# A helical minibinder against a (2Fe-2S)-binding protein

The target was a (2Fe-2S)-binding protein, or possibly one domain of it.

Target sequence: MNRIELKVNGIRISREVDDNTRLLDFLREDLRLTGTKEGCSVGECGACTVIMNEKSVCSCLLLAAQCHGAEITTIEALQHDAVGKKLQNAFVRHGGVQCGFCTPGVLMSTKALLDQNPQPSDSEICEALEGNLCRCTGYQPIITSIKAILKA

Starting sequence of the 94-residue minibinder: NEYEIRIRRVERRIRALNARAEAILRLIRAPFRRFPEADMEAIDSGEPVEMSEEDRAAVRRNIRRLRKLNLRIATLLRERNELEEMLAEERAAQ

Computed backbone of the complex, before any changes:
């Protein structure tokens, strides 16, 4: 067992976790934050993407224990963030949400991008989304949603 | 103080192992690249990434490496926490 302390969605959390508990399982099962999804477990699809220390990461490839001292943001926090709310609304308005399975990971990747660069180029947008497989949308509605936010 | 020195050594090792873990993560993700040159037409097509058997084997190998490295980091975190407790007890006794 490891005792870990971290901040999740702005809330300080202290837990004991097994050394081999995945971050994804910790979020979903211990903290009951079920918005983060699992698709492939090997980093292919990006459905498990969360933000750790301002960078997008695959929560299925990380252990909860190695996140001691980290700050984690999941999709549940976006409704309380001005940029996050705009992003979710744009995705709904422009068809970036279809089946909803890939949407949490895509939103996390996009939020991480926009936090670091509020006016990303097309190249930067594509690079941020490379880790997210979304067969439902074909990506164009997602790109349209992101670009709608960039317009002042 | 001896505990402070040991804590700093453990933290340096954790940082080094985290840097290696990040490098391995990039190797795991590289074969899944969907937009190799920010090609907007490739995005519009939505075509899945095809992966050779050699690439699949490399991904599996690197995932095993990453998992072993992550467990080693978890072990070092336990060691650092124990040292921090010993330091706190020593300071409280003064």
């Amino acid at each position: 067992m490891n005792r870990i302390e971290l901040k999740v969605n702005g809330i300080r959390i202290s837990r004991e976790v097994d050394d081999n508990t995945r971050l994804l399982d910790f979020l979903r099962e211990d903290l009951r934050l079920t918005g983060t999804k699992e698709g492939c477990s090997v980093g292919e699809c990006g459905a498990c993407t969360v933000i750790m220390n301002e960078k997008s990461v695959c929560s299925c490839l990380l252990l909860a224990a190695q996140c001691h001292g980290a700050e984690i943001t999941t999709i549940e926090a976006l409704q309380h963030d001005a940029v996050g709310k705009k992003l979710q609304n744009a995705f709904v308005r422009h068809g970036g949400v279809q089946c909803g399975f890939c949407t949490p990971g895509v939103l996390m990747s996009t939020k991480a991008l926009l936090d670091q660069n509020p006016q990303p180029s097309d190249s930067e947008i594509c690079e941020a989304l490379e880790g997210n497989l979304c067969r439902c949308t074909g990506y164009q509605p997602i790109i349209t949603s992101i670009k709608a936010i960039l317009k002042a | 103080n001896e505990y402070e020195i040991r804590i700093r050594r453990v933290e340096r090792r954790i940082r080094a192992l985290n840097a290696r873990a990040e490098a391995i993560l990039r190797l795991i993700r590289a074969p899944f690249r969907r937009f190799p040159e920010a090609d907007m037409e490739a995005i519009d097509s939505g075509e899945p990434v095809e992966m050779s058997e050699e690439d699949r084997a490399a991904v599996r190998r690197n995932i095993r490496r990453l998992r072993k490295l992550n467990l080693r980091i978890a072990t070092l975190l336990r060691e650092r926490n124990e040292l921090e407790e010993m330091l706190a007890e020593e300071r409280a006794a003064q």

The site on the target ran from a helical patch around Cys126, Glu130 and Tyr139, across the loop carrying Gly43 and Glu44, to Leu61, Leu63 and the residues near the N-terminus. Broadly, the binder's first helix covered the helical patch and the loop, while its second helix passed over the leucines toward the N-terminus. All structures and outcomes described here were computed, with each predicted complex judged at its interface; none was measured.

## The contact faces of the two helices

The first design put phenylalanine in place of Ile43, proline in place of Leu66 and phenylalanine in place of Leu71. It was computed to be unfavorable relative to the parent sequence, meaning the best design so far. Ile43 had rested against the target's Cys126, Tyr139 and Ile143, and Leu71 against its Asn20 and Leu63, while Leu66 only grazed its Leu61. The variant could not be placed reliably. Proline may have disrupted the second helix, but its effect was not isolated.

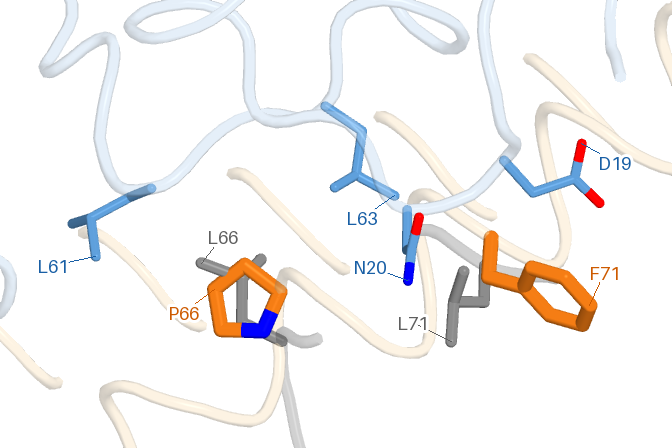
Phenylalanine in place of Leu71 and proline in place of Leu66, overlaid on the earlier pose, with old side chains gray, new ones orange and target Asp19, Asn20, Leu61 and Leu63 blue. These views use one predicted model apiece and draw its polar contacts as dashes; a bond that most other predictions lack is treated as absent in the text.

Aspartate in place of Phe32 was predicted to impair binding. The ring had lain against target Gly43 and Glu44, and without it no dependable pose emerged. A short carboxylate would probably cover less of this loop and be repelled by the glutamate.

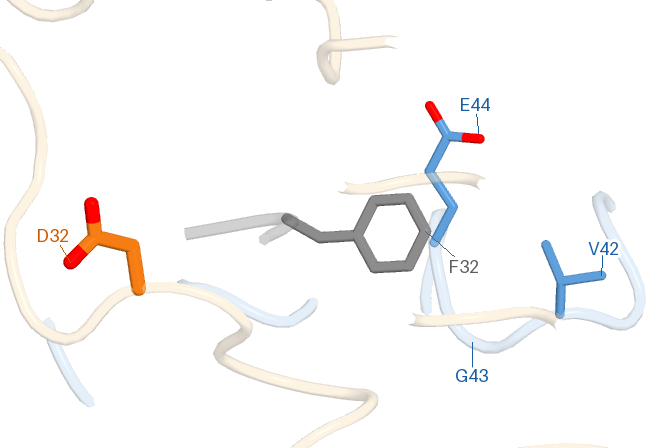
Aspartate in place of Phe32, overlaid on the earlier pose beside target Val42, Gly43 and Glu44.

With serine in place of Arg34, tyrosine in place of Asn70 and lysine in place of Leu71, the modelled interface deteriorated. Arg34 had hydrogen-bonded to the backbone of target Glu44, and Asn70 to target Gln66 and the Leu61 backbone. The new side chains may have been unable to reproduce those bonds or the leucine's packing, though the pose was too uncertain to tell.

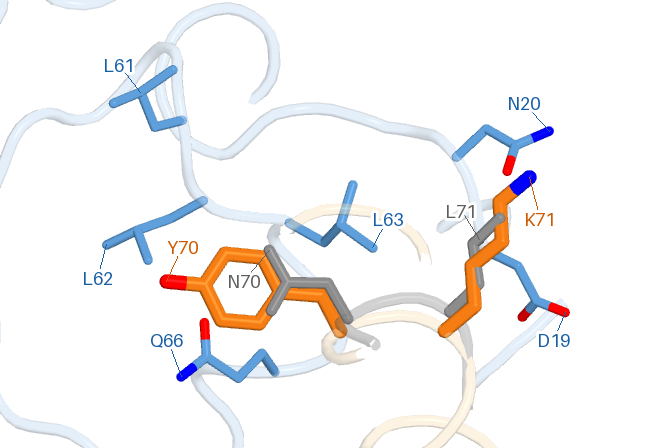
Tyrosine in place of Asn70 and lysine in place of Leu71, with target Asp19, Asn20, Leu61, Leu63 and Gln66.

Isoleucine in place of Leu71, on its own, was computed to be unfavorable. Leucine had fitted against target Asn20 and Leu63, whereas its isomer gave no trustworthy pose. Isoleucine branches closer to the backbone and suits helices less well, so greasiness alone was apparently insufficient here.

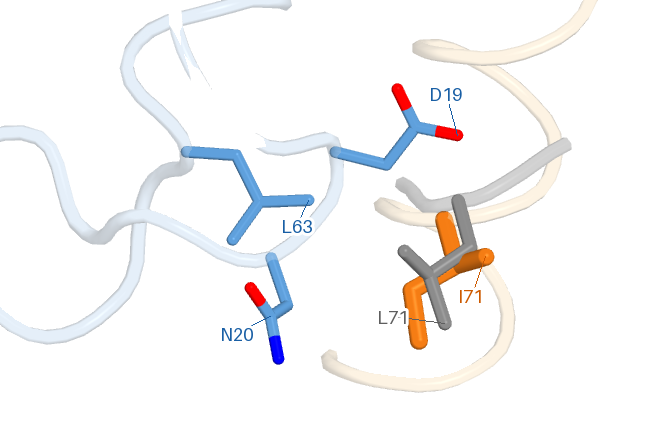
Isoleucine in place of Leu71, near target Asp19, Asn20 and Leu63.

The next design combined alanine in place of Leu25, serine in place of Ile43 and leucine in place of Ile73, and was predicted to impair binding. Leu25 had touched target Leu61, Ile43 had sat on the helical patch, and Ile73 had scarcely reached target Gln66. Shrinking two nonpolar side chains plausibly cost buried surface, but there was no reliable pose to confirm this.

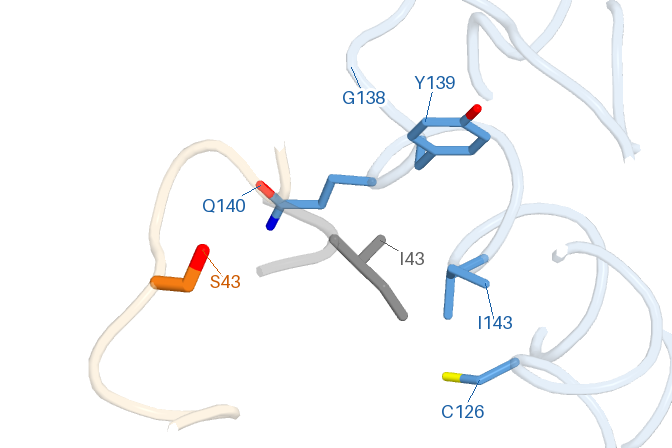
Serine in place of Ile43, overlaid on the earlier pose by target Cys126, Tyr139, Gln140 and Ile143.

Glutamine in place of Phe35 made the modelled interface deteriorate. The ring had nestled among target Cys126, Leu129, Glu130 and Tyr139, and the variant's placement was uncertain. A polar amide was probably a poor match for that largely nonpolar surface. The starting design remained the parent sequence.

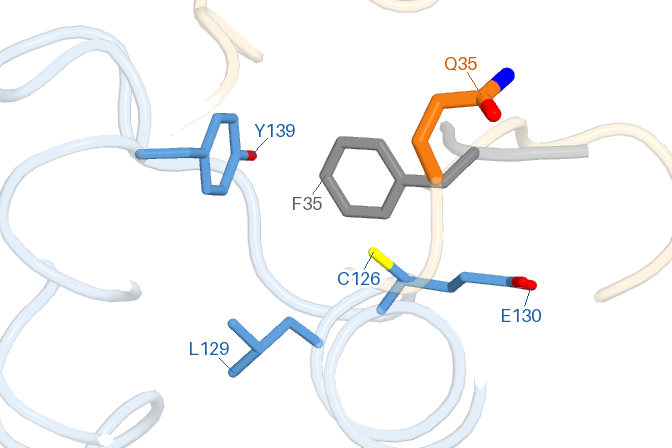
Glutamine in place of Phe35, overlaid on the earlier pose among target Cys126, Leu129, Glu130 and Tyr139.

Histidine in place of Phe32 was computed to be favorable and was carried forward. It kept the packing against target Gly43 and Glu44 and added a hydrogen bond to the Gly43 backbone. Elsewhere, binder Glu22 gained a salt bridge to target Lys55, and binder Phe35 lost touch with target Glu130. Histidine may have suited this loop because it offered both a flat ring, which aspartate lacked, and a polar edge, which phenylalanine lacked.

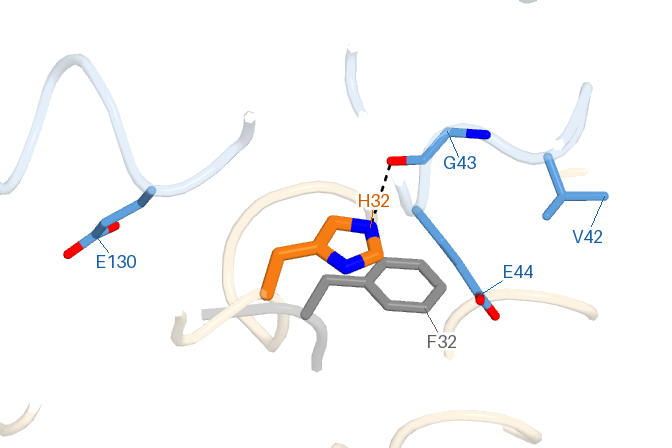
Histidine in place of Phe32, with target Val42, Gly43, Glu44 and Glu130.

Phenylalanine in place of Leu77 was predicted to impair binding severely and was dropped. In the parent sequence, the leucine leaned on target Ala65. The larger, stiffer ring may not have fitted there, although no credible pose was available to show a clash.

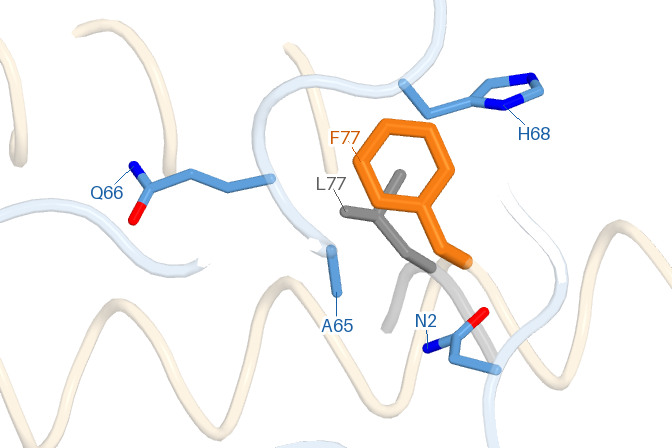
Phenylalanine in place of Leu77, near target Asn2, Ala65, Gln66 and His68.

## The helical patch and the N-terminal edge

With methionine in place of Pro36, the modelled interface improved greatly, giving a new parent sequence. Proline had made no persistent contact, whereas methionine reached target Cys126, Leu129, Glu130 and Tyr139. The binder also shifted: its Arg29 met target Glu130, its His32 hydrogen-bonded to that residue's backbone, and its Arg33 met target Cys126. In exchange, binder Glu22 lost its salt bridge, and binder Leu25 and Ile28 left target Leu61. The gain likely came from fitting a flexible nonpolar chain into the patch, perhaps helped by removing a proline from the helix.

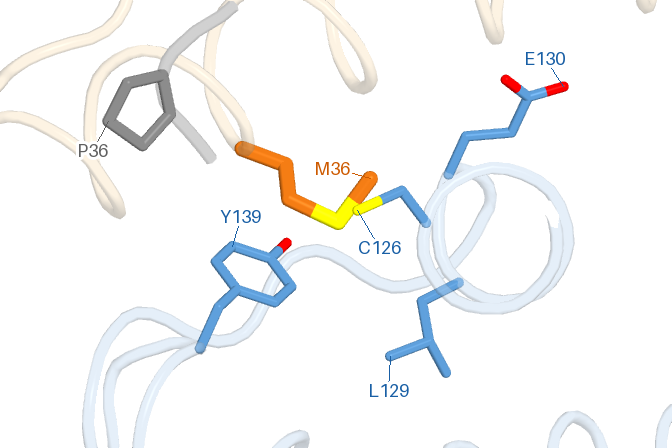
Methionine in place of Pro36, with the old binder overlaid on the new pose at target Cys126, Leu129, Glu130 and Tyr139.

Glutamate in place of Ile43, arginine in place of Thr75 and glutamine in place of Asn81 were together predicted to improve binding, and all were kept. Position 43 by now lay against target Gln140, a contact the glutamate preserved. Arg75 settled against target Asp19, which threonine had only brushed, and Gln81 packed against target Arg3 and hydrogen-bonded to its backbone, where asparagine had held no steady contact. Binder Met40 and Arg78 gained contacts with target Cys126 and Met1, respectively, and binder Glu85 formed a salt bridge with target Arg3. Longer polar side chains seemed to reach this edge better, though no single substitution could be credited.

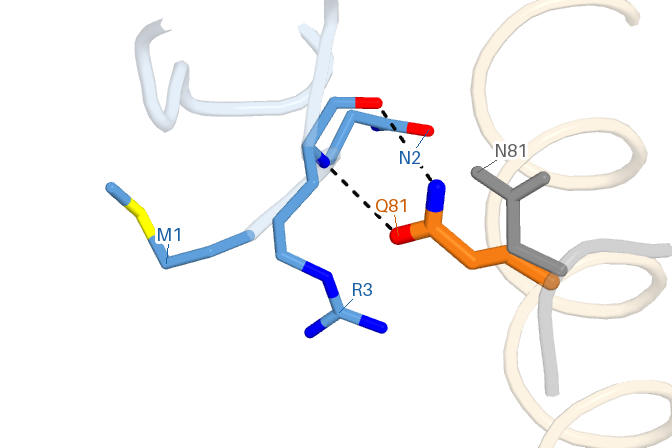
Glutamine in place of Asn81, beside target Met1, Asn2 and Arg3.

A design with aspartate in place of Asn70, phenylalanine in place of Leu71 and asparagine in place of Arg78 was computed to be strongly unfavorable. Asp70 still bonded to target Gln66 but lost the Leu61 backbone, presumably because a carboxylate lacks the amide's hydrogen-bond donor. Phe71 made only glancing contact with target Asn20 and Leu63. Asn78 touched target Asn2 but gave up the salt bridge to target Asp19, from which binder Arg75 also withdrew. Any of these losses could have contributed.

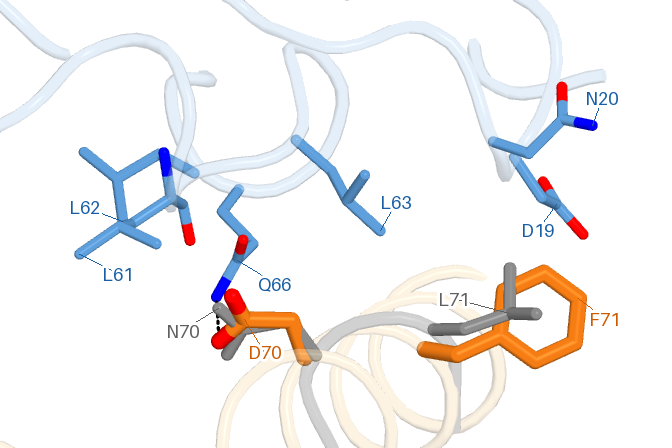
Aspartate in place of Asn70 and phenylalanine in place of Leu71, with target Asp19, Asn20, Leu61, Leu63 and Gln66.

Lysine in place of Arg29, leucine in place of Phe35 and alanine in place of Glu54 left predicted binding essentially unchanged and were not adopted. Lys29 lay against target Glu130 as arginine had, and position 54 had no lasting contact either way. Leu35 lost target Tyr139 and hardly reached Leu133, and binder Met40 also lost that tyrosine. Perhaps the ring mattered less once binder Met36 occupied its original spot.

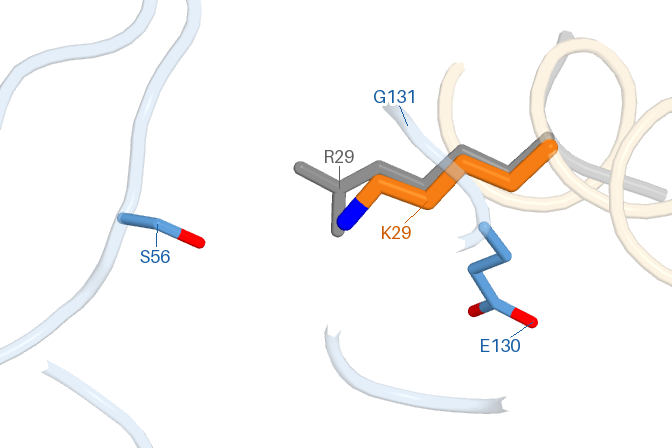
Lysine in place of Arg29, near target Ser56, Glu130 and Gly131.

## The target's loops

When tyrosine was put in place of Leu25, glutamate in place of His32 and glutamine in place of Leu77, the modelled interface deteriorated sharply. Glu32 still touched target Glu44 but lost histidine's hydrogen bonds to the backbones of target Glu44 and Glu130. Gln77 only skimmed target Gln66, where leucine had packed, and binder Ile63, Arg75 and Gln81 also lost contacts. New packing of Tyr25 on target Leu61 and binder Arg33 on target Glu127 did not compensate. The result echoed the earlier aspartate at position 32, although the glutamate was not tested alone.

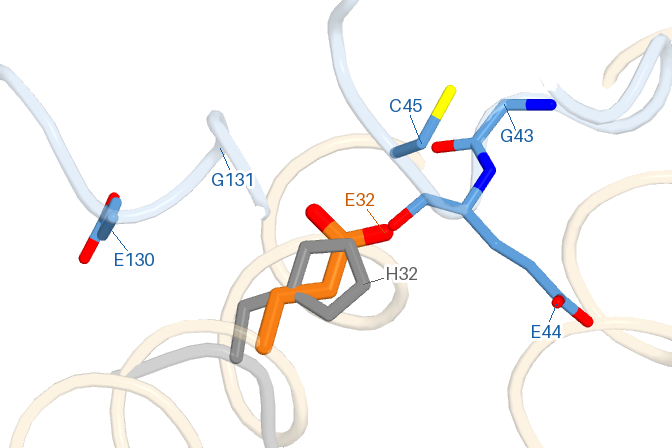
Glutamate in place of His32, with target Gly43, Glu44, Cys45 and Glu130.

Histidine in place of Asp39 was computed to be roughly neutral, so the parent sequence stood. Both residues lay against target Tyr139, but histidine traded a hydrogen bond to its backbone for contact with target Gly138. The two effects may have cancelled.

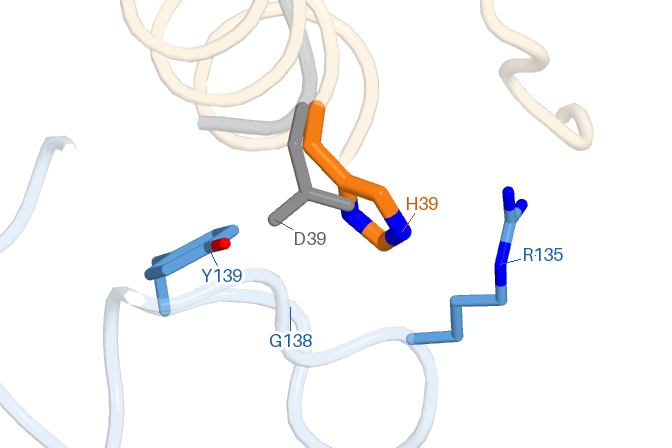
Histidine in place of Asp39, beside target Arg135, Gly138 and Tyr139.

Lysine in place of Ile63, tyrosine in place of Arg67 and aspartate in place of Glu85 were predicted to improve binding and were retained. Position 63 moved from target Val42, Gly43 and Glu44 to target Cys40 and Leu61. Arg67 had touched target Val42 and bonded to the Ser41 backbone, but sat near the like charge of target Arg22; tyrosine instead rested on target Leu63. Asp85 kept the salt bridge to target Arg3, while binder His32 left target Glu44 for Cys45. Relief of repulsion and new packing were plausible causes, but the substitutions were not separated.

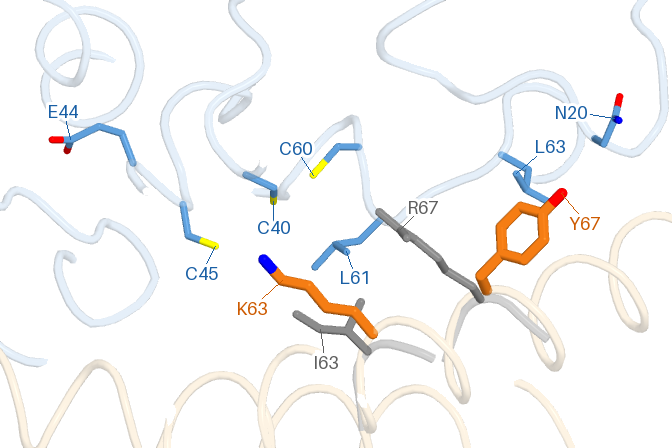
Lysine in place of Ile63 and tyrosine in place of Arg67, with target Cys40, Glu44, Leu61 and Leu63.

## The whole interface

That design was the best overall, and its modelled interface was confidently predicted and far better than the starting one. It differed from the start by carrying His32, Met36, Glu43, Lys63, Tyr67, Arg75, Gln81 and Asp85.

Final sequence: NEYEIRIRRVERRIRALNARAEAILRLIRAPHRRFMEADMEAEDSGEPVEMSEEDRAAVRRNKRRLYKLNLRIARLLRERQELEDMLAEERAAQ

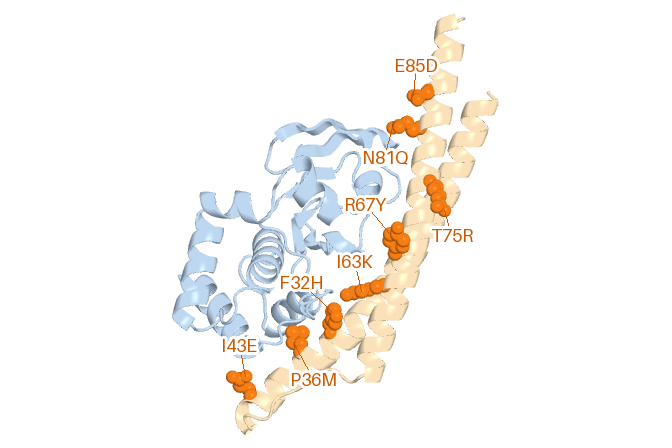
The final complex, with the target pale blue, the binder pale orange and side chains that differ from the start as orange spheres.

On the binder's first helix, the predictions favored nonpolar cover for the target's helical patch, most clearly from Met36, flanked by Phe35 and Met40. At position 32 they favored histidine, a ring able to form hydrogen bonds.

On the second helix, they favored an amide at position 70 to bond with the target's Leu61 backbone, and leucines at 71 and 77. As parts of combined substitutions, they also favored Lys63 and an uncharged Tyr67 near the target's leucines. Polar partners suited the target's N-terminal edge, with binder Arg78 at target Asp19, and binder Gln81 and Asp85 at target Arg3.

The predictions argued against an acid at binder position 32, glutamine at 35 in the starting pose, proline at 36, isoleucine at 71 and phenylalanine at 77. Every design that replaced Leu71 or Leu77 fared worse, suggesting that side-chain shape mattered there as well as nonpolar character.